At this site a binder had to satisfy opposite charges at close quarters. Several arginines and a lysine lay beside two glutamates, while neighbouring strands offered only small serines, threonines and glycines, with little greasy surface to bury. A good interface here needed acids facing the arginines, bases facing the glutamates, and flat or polar groups along the strands. The target was a DUF4258 domain-containing protein from Rhodocyclales, and the binder was an antibody Fv made of a VH and a VL chain. Structures and binding outcomes alike were computed from a model's view of the interface; nothing was measured. Residues are numbered sequentially along each chain.

Target sequence: MTPIESFPPSEHQARQWMQEAAEGRRRLLFSLHAEERMQQRKIGRRQIIQVLRTGTVSEPLHQDVRGDWRCNVSGRSAGMRLTVGVVLKQKPDGAWVVVATAFEGE

Starting design, VH and VL: VH: QVQLQQSGAELARPGASVKLSCKASGYTSTKSFISWVKQRTGQGLEWIGENHMAGGVEYHNEKFRGKATLTADKSSSTAYVQLSSLTSEDSAVYFCARGGKNIGFLYWGQGTLVTVSA VL: DVLMTQTPLSLPVSLGDQASISCRSSQSLLNDNGETLLEWYLQKPGQSPKLLIYKVSNRASGVPDRFSGSGSGTDFTLKISRVEAEDLGVYYCFQLLGWQDTFGGGTKLEIK

Computed backbone of the complex, before any changes:
């Protein structure tokens, strides 16, 4: 528990937020684009959640052209090497973790 | 295009440690996992484990937990396996490899021979 | 652990023969997405292994069409329709579905 969350987070905080989201202690959302990619690439929600829980930041936290804070997390789940693109959204009840895309890494 | 260049042969005494390297090149090599595979002379292949080049996460064959430690240095695009408490059973060729989409090992290093002798 | 069992351990052939290598897994290699995660590798003497087949039946780039893979569930076969000298070496099946990846024990394809 933290009394006040700074935004944007440090990479350590971002990693912690993704773990919290994977464990159900923080809001986790899947964008329509992510759901489409998951279906096309045959990636399950459980695989995504496992990568959020135990993976590593593989593309550092950065701000995109729309001002959204993004990073990639990579890990392995059920025989698949996965990269999950994440957007962090500042909200009144705390930051939300949004799965923006997912694809098989090498 | 993609190349995995491994360090040279190692000669070690029982009880020592060695650290083998695998340098990746050819494009965005820092965004991949690097796997390690052991092969004793005249024997089959054993998967040791893999880790991501960004570091921080490592997947192991439980047989090698405590024996092999996988690390990476993102700035040099190099993966490492450190073998500890060496015995004659550790004498083998050690390969590094990188996967592809739904492919375990698409690109392979040339192998590094480790010889453990008293 | 998923146990991978290859037979035979050694397969002597004459050039031009058909060769058939069996691989069996202790559990299904079918994932939740309907894909079966079974590969075949060839290791020639003194060389690194090389991918031949992925997802049971897909030939890797540059692999001649005399190589074919088949099977489902737990029972898989690699066939070479007409063995050539360059095909000699040790063949390994490999599963990447389980918690830990595992190789089969290998099948040595050699001249009679």
């Amino acid at each position: 528990m933290t009394p006040i969350e700074s935004f944007p987070p440090s990479e350590h905080q971002a990693r912690q937020w993704m773990q919290e989201a994977a464990e159900g202690r923080r809001r986790l959302l899947f964008s329509l684009h992510a759901e489409e990619r998951m279906q096309q690439r045959k990636i399950g929600r459980r695989q995504i959640i496992q990568v959020l829980r135990t993976g590593t930041v593989s593309e550092p936290l950065h701000q995109d052209v729309r001002g959204d804070w993004r990073c990639n997390v990579s890990g392995r789940s059920a025989g698949m090497r996965l990269t999950v693109g994440v957007v962090l959204k500042q909200k009144p009840d705390g930051a939300w973790v949004v799965v923006a895309t997912a694809f098989e890494g090498e | 295009q993609v190349q995995l260049q491994q360090s040279g042969a190692e000669l070690a005494r029982p009880g020592a440690s060695v650290k083998l390297s695998c340098k990746a090149s050819g494009y965005t090599s820092t965004k991949s996992f690097i796997s390690w595979v052991k092969q004793r002379t005249g024997q089959g292949l054993e998967w040791i484990g893999e880790n991501h080049m960004a570091g921080g996460v490592e997947y192991h064959n439980e047989k090698f937990r405590g024996k092999a430690t996988l690390t990476a240095d993102k700035s040099s695009s190099t993966a490492y396996v450190q073998l500890s408490s060496l015995t004659s059973e550790d004498s083998a060729v050690y390969f590094c490899a990188r996967g592809g989409k739904n492919i375990g090992f698409l690109y392979w290093g040339q192998g590094t021979l480790v010889t453990v002798s008293a | 652990d998923v146990l991978m069992t290859q037979t035979p351990l050694s397969l002597p052939v004459s050039l031009g023969d058909q060769a058939s290598i069996s691989c069996r897994s202790s559990q299904s290699l079918l994932n939740d997405n309907g894909e079966t995660l079974l590969e075949w590798y060839l290791q020639k003497p003194g060389q690194s292994p090389k991918l031949l087949i992925y997802k049971v039946s897909n030939r890797a780039s540059g692999v001649p069409d005399r190589f074919s893979g088949s099977g489902s569930g737990t029972d898989f076969t690699l066939k070479i329709s007409r063995v050539e000298a360059e095909d000699l070496g040790v063949y390994y099946c490999f599963q990447l579905l389980g918690w830990q990846d595992t190789f089969g024990g290998g099948t040595k394809l050699e001249i009679k």

In the starting model, VH Glu50 formed salt bridges with target Arg76 and Arg81, VL Asp101 formed another with Arg76, and VH Arg98 paired with target Glu106. Each variant below was compared with the best design so far, at first this one.

If VH Tyr59→Lys + VH Gly99→Thr were made, binding would probably be compromised. Tyr59, in CDR-H2, had packed on target Arg76 and hydrogen-bonded to its backbone through its side chain; Gly99, in CDR-H3, only grazed Arg81 and Glu106. The variant could not be placed reliably. Lysine possibly suited position 59 poorly because it brought positive charge towards an arginine, but the two mutations were not separated. The starting design was kept.

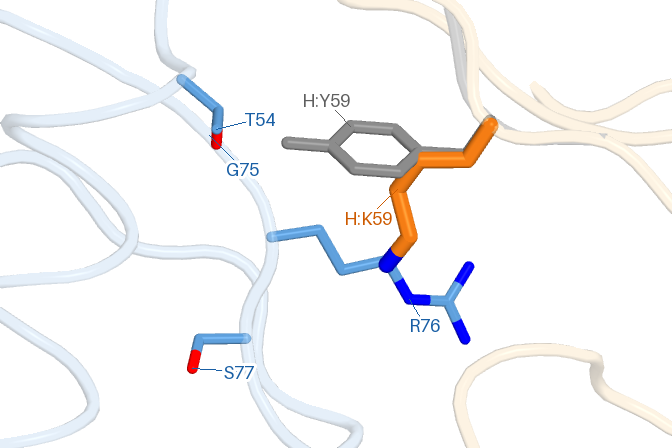
VH Tyr59→Lys laid onto the earlier pose, with the old side chain gray, the new one orange and target Thr54, Gly75, Arg76 and Ser77 blue. The close-ups each come from a single predicted structure, whose polar contacts are dashed; only those that persist from model to model count as bonds in the text.

The VH Phe33→Tyr variant showed poorer predicted binding. Phe33, in CDR-H1, had packed on target Gly75 and Arg81. Tyrosine kept the ring and added a hydroxyl, yet its placement was uncertain. The added polar group may have been unwelcome in that packed spot. The starting design stayed in place.

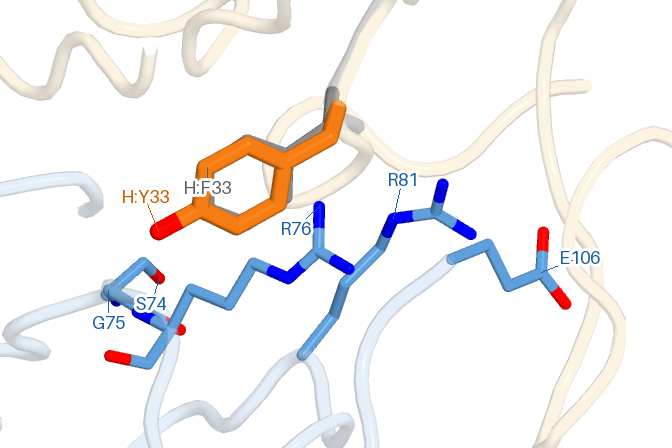
VH Phe33→Tyr laid onto the earlier pose, beside target Ser74, Gly75, Arg76, Arg81 and Glu106.

For VH Gly56→Asn, predicted binding to the target was steady. Gly56, in CDR-H2, had made only slight contact with target Thr56, and asparagine made no lasting contact at all. The neighbouring Gly55 lost its backbone hydrogen bond to Thr56. A modest polar side chain was apparently tolerated without earning anything, and the mutation was not carried forward.

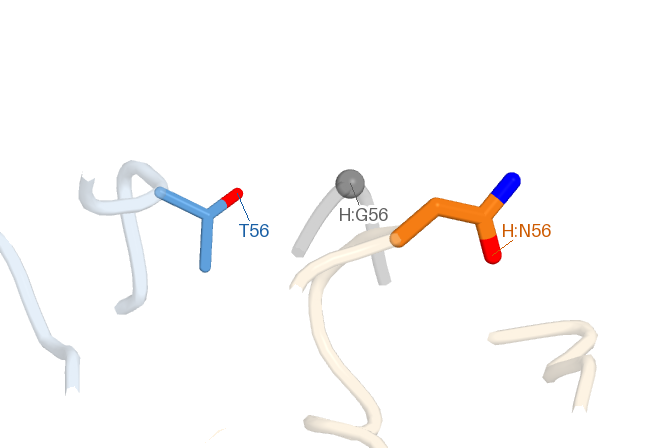
VH Gly56→Asn near target Thr56.

The VH Val57→Gln mutation was predicted to help binding. Val57, in CDR-H2, had packed on target Thr56; glutamine instead lightly touched Thr54. Elsewhere, VH Asn102 gained a hydrogen bond to Glu104, while Gly55 lost its backbone bond to Thr56. These contacts explained the gain only in part, though a polar amide plausibly suited the threonine-lined strand better than valine. The variant became the best design so far.

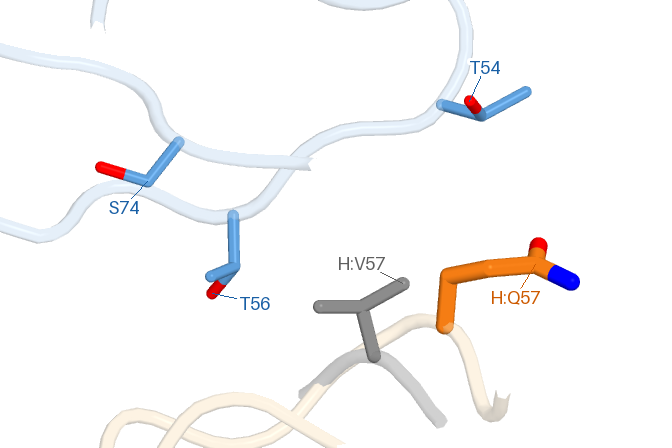
VH Val57→Gln, with target Thr54, Thr56 and Ser74.

It was the VH Phe33→Leu + VH Gly55→Ser + VH Ile103→Val variant that was assessed next, and its predicted binding was far weaker than that of the best design so far. Phe33 had packed on target Gly75, Arg76 and Arg81, Gly55 had brushed Thr56, and Ile103, in CDR-H3, had held Arg81 through a backbone hydrogen bond. No dependable pose emerged. Loss of the aromatic ring may have contributed, but three changes came together and none could be blamed alone. The Gln57 design was retained.

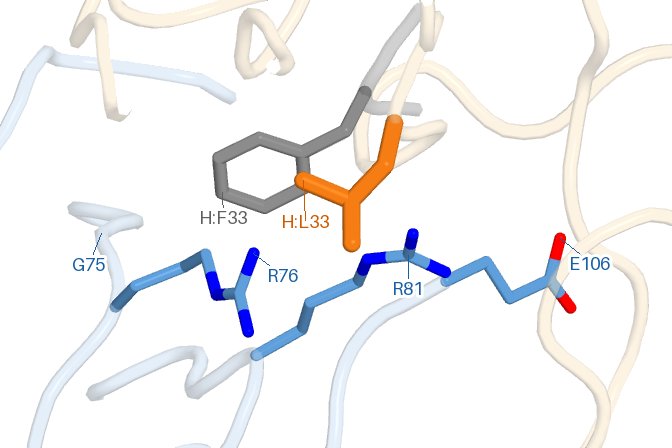
VH Phe33→Leu laid onto the earlier pose, with target Gly75, Arg76, Arg81 and Glu106.

If VH Gly99→Met + VL Leu96→Ile + VL Asp101→Val were made, binding would probably be severely compromised. Gly99 and Leu96 had made only light contacts, the latter with target Arg76 and Gly79, whereas Asp101, in CDR-L3, had formed a salt bridge with Arg76. Valine carries no charge to replace it, a likely contributor, although the other two mutations clouded the cause. The best design was unchanged.

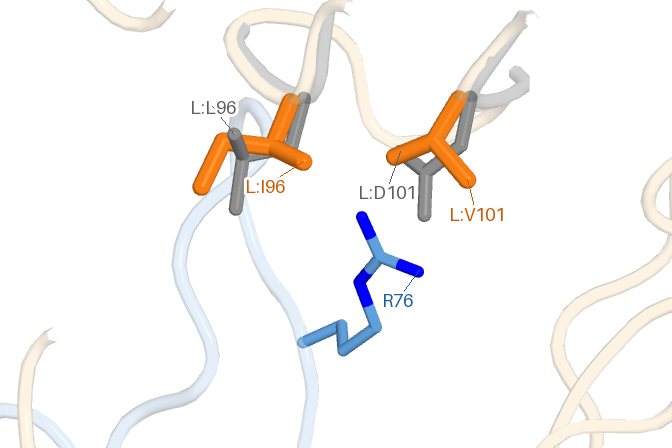
VL Leu96→Ile and VL Asp101→Val laid onto the earlier pose, near target Arg76.

The VH Lys31→Asn variant showed essentially unchanged predicted binding. Lys31, in CDR-H1, had formed a salt bridge with target Glu59; asparagine instead hydrogen-bonded to Ser74 and Thr83. VL Glu35 gained packing on Lys42, while VH Ser32 lost its packing on Glu106. The new polar contacts perhaps just offset the lost charge pair. Lys31 was kept for the time being.

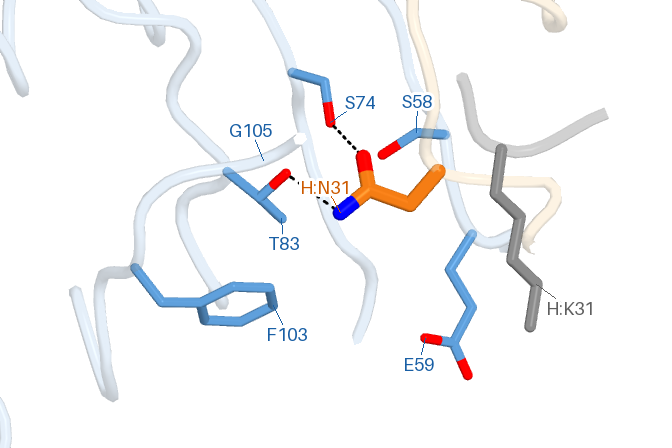
VH Lys31→Asn, with target Ser58, Glu59, Ser74, Thr83, Phe103 and Gly105.

For VH Gly56→Lys, predicted binding to the target was far lower. The glycine had only skimmed target Thr56, so little direct contact was at stake, but the variant had no trustworthy placement. Asparagine had been tolerated here, which suggests that lysine's greater length or its charge was the difficulty. Glycine remained.

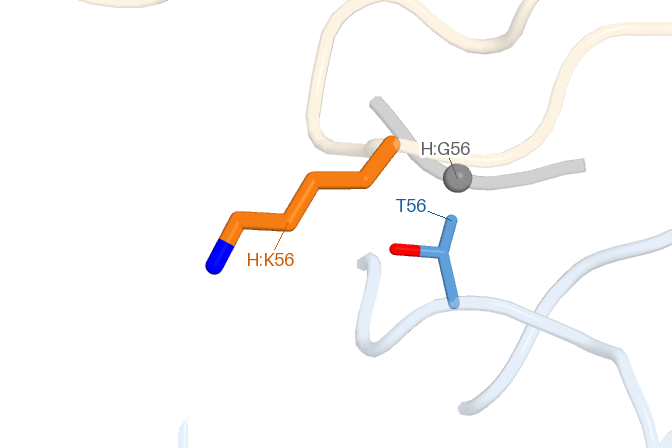
VH Gly56→Lys near target Thr56.

The VH Tyr59→Phe mutation was predicted to hurt binding badly. It removed just one hydroxyl, the group through which Tyr59 had hydrogen-bonded to the backbone of target Arg76. Phenylalanine kept the ring but could not make that bond, the likeliest reason for the loss. Tyr59 was retained.

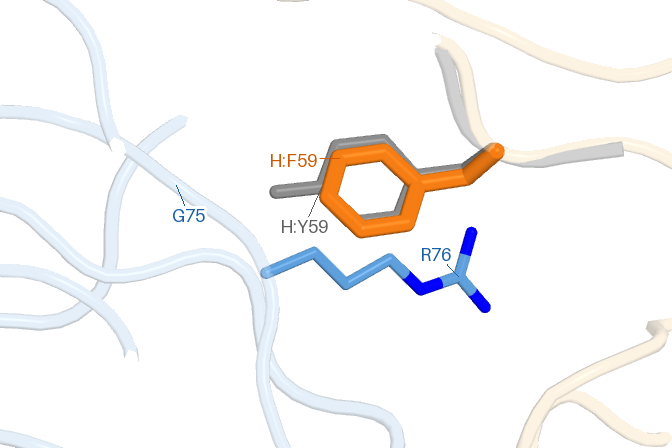
VH Tyr59→Phe, with target Gly75 and Arg76.

It was the VH Ser35→Met variant whose binding was assessed next, and that binding was predicted to be far weaker than that of the best design so far. Ser35, in CDR-H1, had only lightly touched target Arg81. Methionine is much larger and nonpolar, so crowding was a plausible cause, though the uncertain pose could not confirm it. Serine stayed.

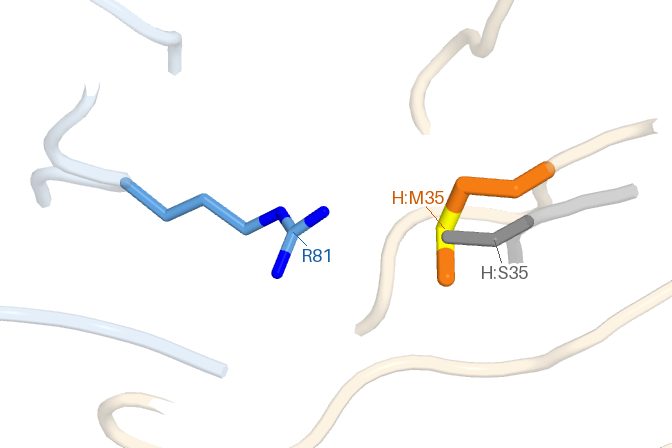
VH Ser35→Met beside target Arg81.

If VH Phe33→Met + VH Arg98→Val were made, binding would probably be heavily compromised. Phe33 had packed on target Gly75, Arg76 and Arg81, and Arg98, in CDR-H3, had formed a salt bridge with Glu106. Valine could not maintain that charge pair, and methionine lacked the aromatic ring; their separate shares of the loss remained unknown. Neither mutation was kept.

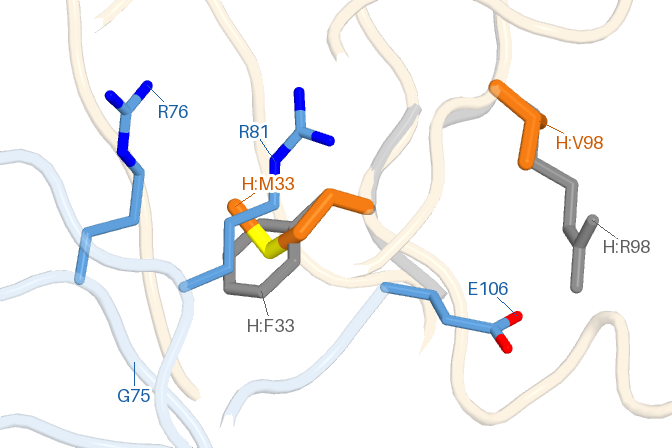
VH Phe33→Met and VH Arg98→Val laid onto the earlier pose, with target Gly75, Arg76, Arg81 and Glu106.

The VH Phe33→Leu variant, now tested alone, showed far poorer predicted binding. The same packing on target Gly75, Arg76 and Arg81 was at stake, and again the new side chain could not be placed with confidence. This isolated leucine as harmful in its own right, probably because it lacked the broad aromatic face. Phe33 remained.

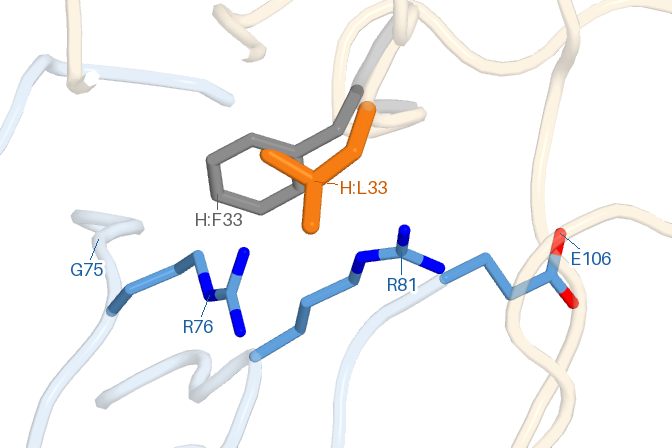
VH Phe33→Leu laid onto the earlier pose, with target Gly75, Arg76, Arg81 and Glu106.

For VL Leu37→Phe + VL Gly98→Ser, predicted binding to the target was higher. Leu37, in CDR-L1, had made no lasting contact, whereas phenylalanine packed on target Gly79 and Met80. Ser98, in CDR-L3, still only grazed Arg76. VL Glu35 also gained a salt bridge with Lys42, and VH Gln57 a backbone hydrogen bond to Thr56. The new aromatic packing was a plausible source of the gain, but the pair was not separated. Both mutations were carried forward.

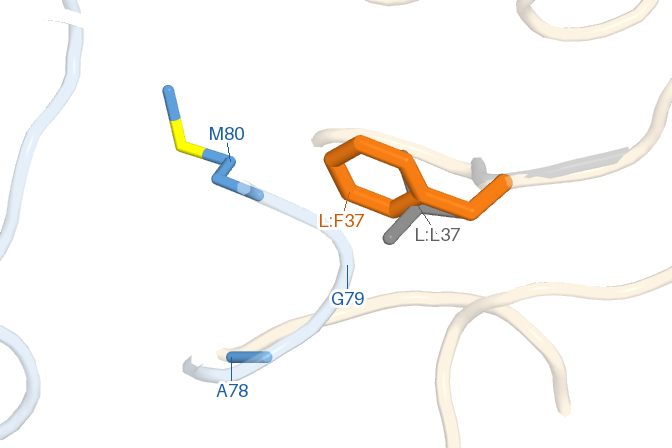
VL Leu37→Phe, with the old binder laid onto the new pose and target Ala78, Gly79 and Met80 shown.

The VH Lys31→Asn mutation, retried in this new background, was predicted to help binding. Lys31 now barely reached target Glu59, and asparagine again hydrogen-bonded to Ser74 and Thr83, though VH Asn102 lost its backbone bond to Glu104. With no firm salt bridge left to sacrifice, the exchange may have become favourable. Asn31 joined the best design so far.

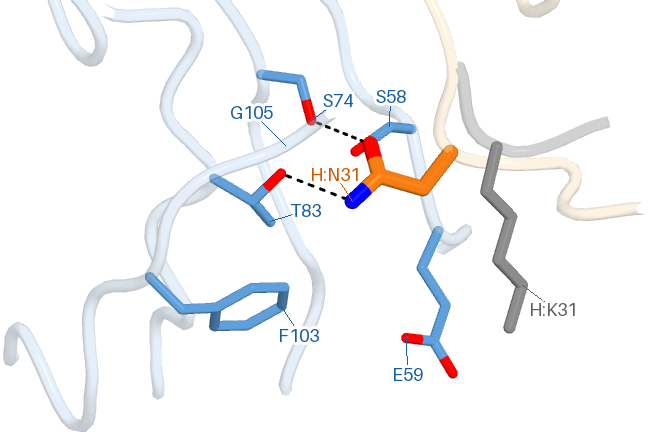
VH Lys31→Asn in the later background, with target Ser58, Glu59, Ser74, Thr83, Phe103 and Gly105.

It was the VH Asn102→Lys variant that came next, and its predicted binding was stronger than that of the best design so far. Asn102, in CDR-H3, had hydrogen-bonded to target Glu104; lysine formed a salt bridge with it and packed on Met80. VH Phe33 lost its packing on Arg76 and a backbone hydrogen bond with Glu106, so the gain was not free. Opposite charge probably favoured lysine beside the glutamate. Lys102 was carried forward.

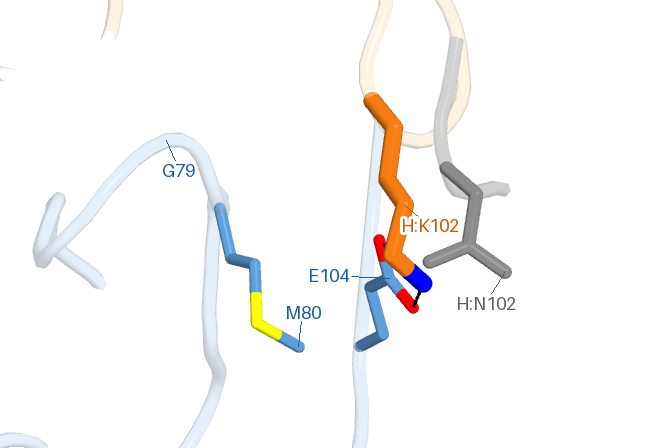
VH Asn102→Lys, with target Gly79, Met80 and Glu104.

If VH Phe33→Trp + VL Leu97→Tyr were made, binding would probably be compromised. Yet Trp33 kept the packing on target Ser74, Gly75 and Arg81 and added Arg76 and Glu106, while Tyr97, in CDR-L3, preserved leucine's contacts with Ala78 and Gly79. VH Gly55 lost its backbone bond to Thr56, but the contacts as a whole did not explain the decline. Neither mutation was kept.

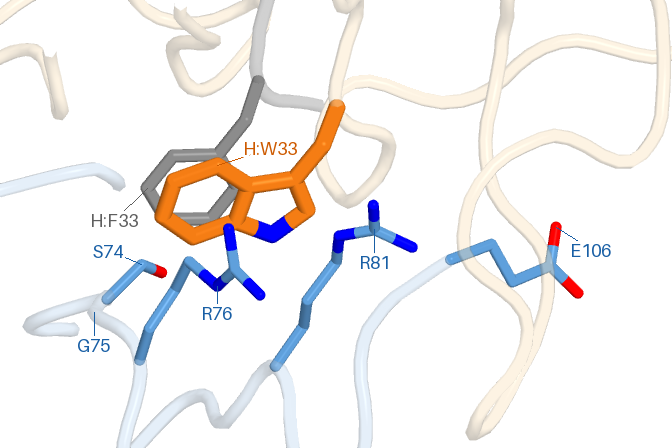
VH Phe33→Trp, with target Ser74, Gly75, Arg76, Arg81 and Glu106.

The VH Phe33→Trp + VL Trp99→Asp + VL Gln100→Glu variant showed better predicted binding. Trp33 packed much as in the previous variant, also reaching target Gly105. In CDR-L3, Asp99 only grazed Gln50 and Arg76, as Trp99 had, and Glu100, like Gln100, made no lasting contact. Added negative charge near Arg76 may have helped, but the three contributions were not isolated. All three mutations were kept.

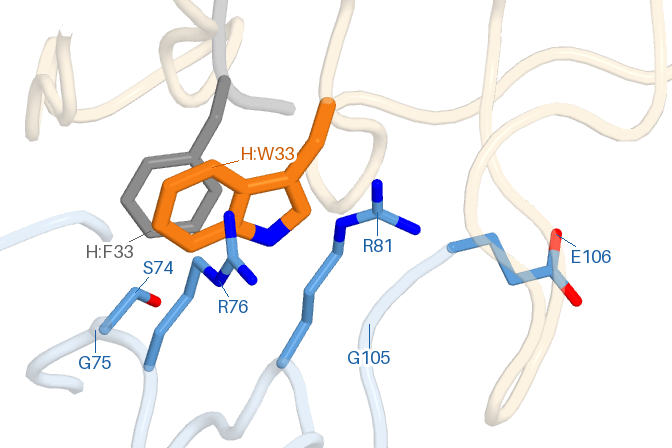
VH Phe33→Trp, with target Ser74, Gly75, Arg76, Arg81, Gly105 and Glu106.

This last variant was the overall best, predicted to bind far better than the starting design. It carried VH Lys31→Asn + Phe33→Trp + Val57→Gln + Asn102→Lys and VL Leu37→Phe + Gly98→Ser + Trp99→Asp + Gln100→Glu.

Final design, VH and VL: VH: QVQLQQSGAELARPGASVKLSCKASGYTSTNSWISWVKQRTGQGLEWIGENHMAGGQEYHNEKFRGKATLTADKSSSTAYVQLSSLTSEDSAVYFCARGGKKIGFLYWGQGTLVTVSA VL: DVLMTQTPLSLPVSLGDQASISCRSSQSLLNDNGETFLEWYLQKPGQSPKLLIYKVSNRASGVPDRFSGSGSGTDFTLKISRVEAEDLGVYYCFQLLSDEDTFGGGTKLEIK

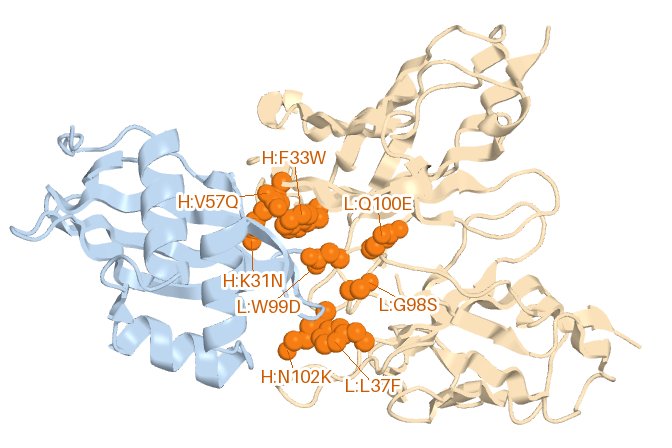
The whole final complex, with the target pale blue, the binder pale orange and the side chains that differ from the start shown as orange spheres.

The predictions favored a binder that matched the target's charges. VH Glu50 and VL Asp101 faced Arg76, with Glu50 also reaching Arg81, and VH Arg98 faced Glu106; these acids and this base were best retained, although the losses at Asp101 and Arg98 were seen only in combinations. A base at VH 102 suited Glu104.

VH 33 called for a broad aromatic side chain. Leucine alone was strongly disfavoured and tyrosine was worse than phenylalanine, while tryptophan succeeded or failed depending on its VL partners. VH 59 needed tyrosine, both ring and hydroxyl. Polar side chains suited VH 57 and, once the lysine's salt bridge had weakened, VH 31. An aromatic at VL 37 looked promising over Gly79 and Met80, though it was tested only alongside Ser98.

The predictions advised against lysine at VH 56 and a bulky nonpolar side chain at VH 35. They also showed that added contacts alone did not guarantee better predicted binding, and that a mutation's value could change with its background.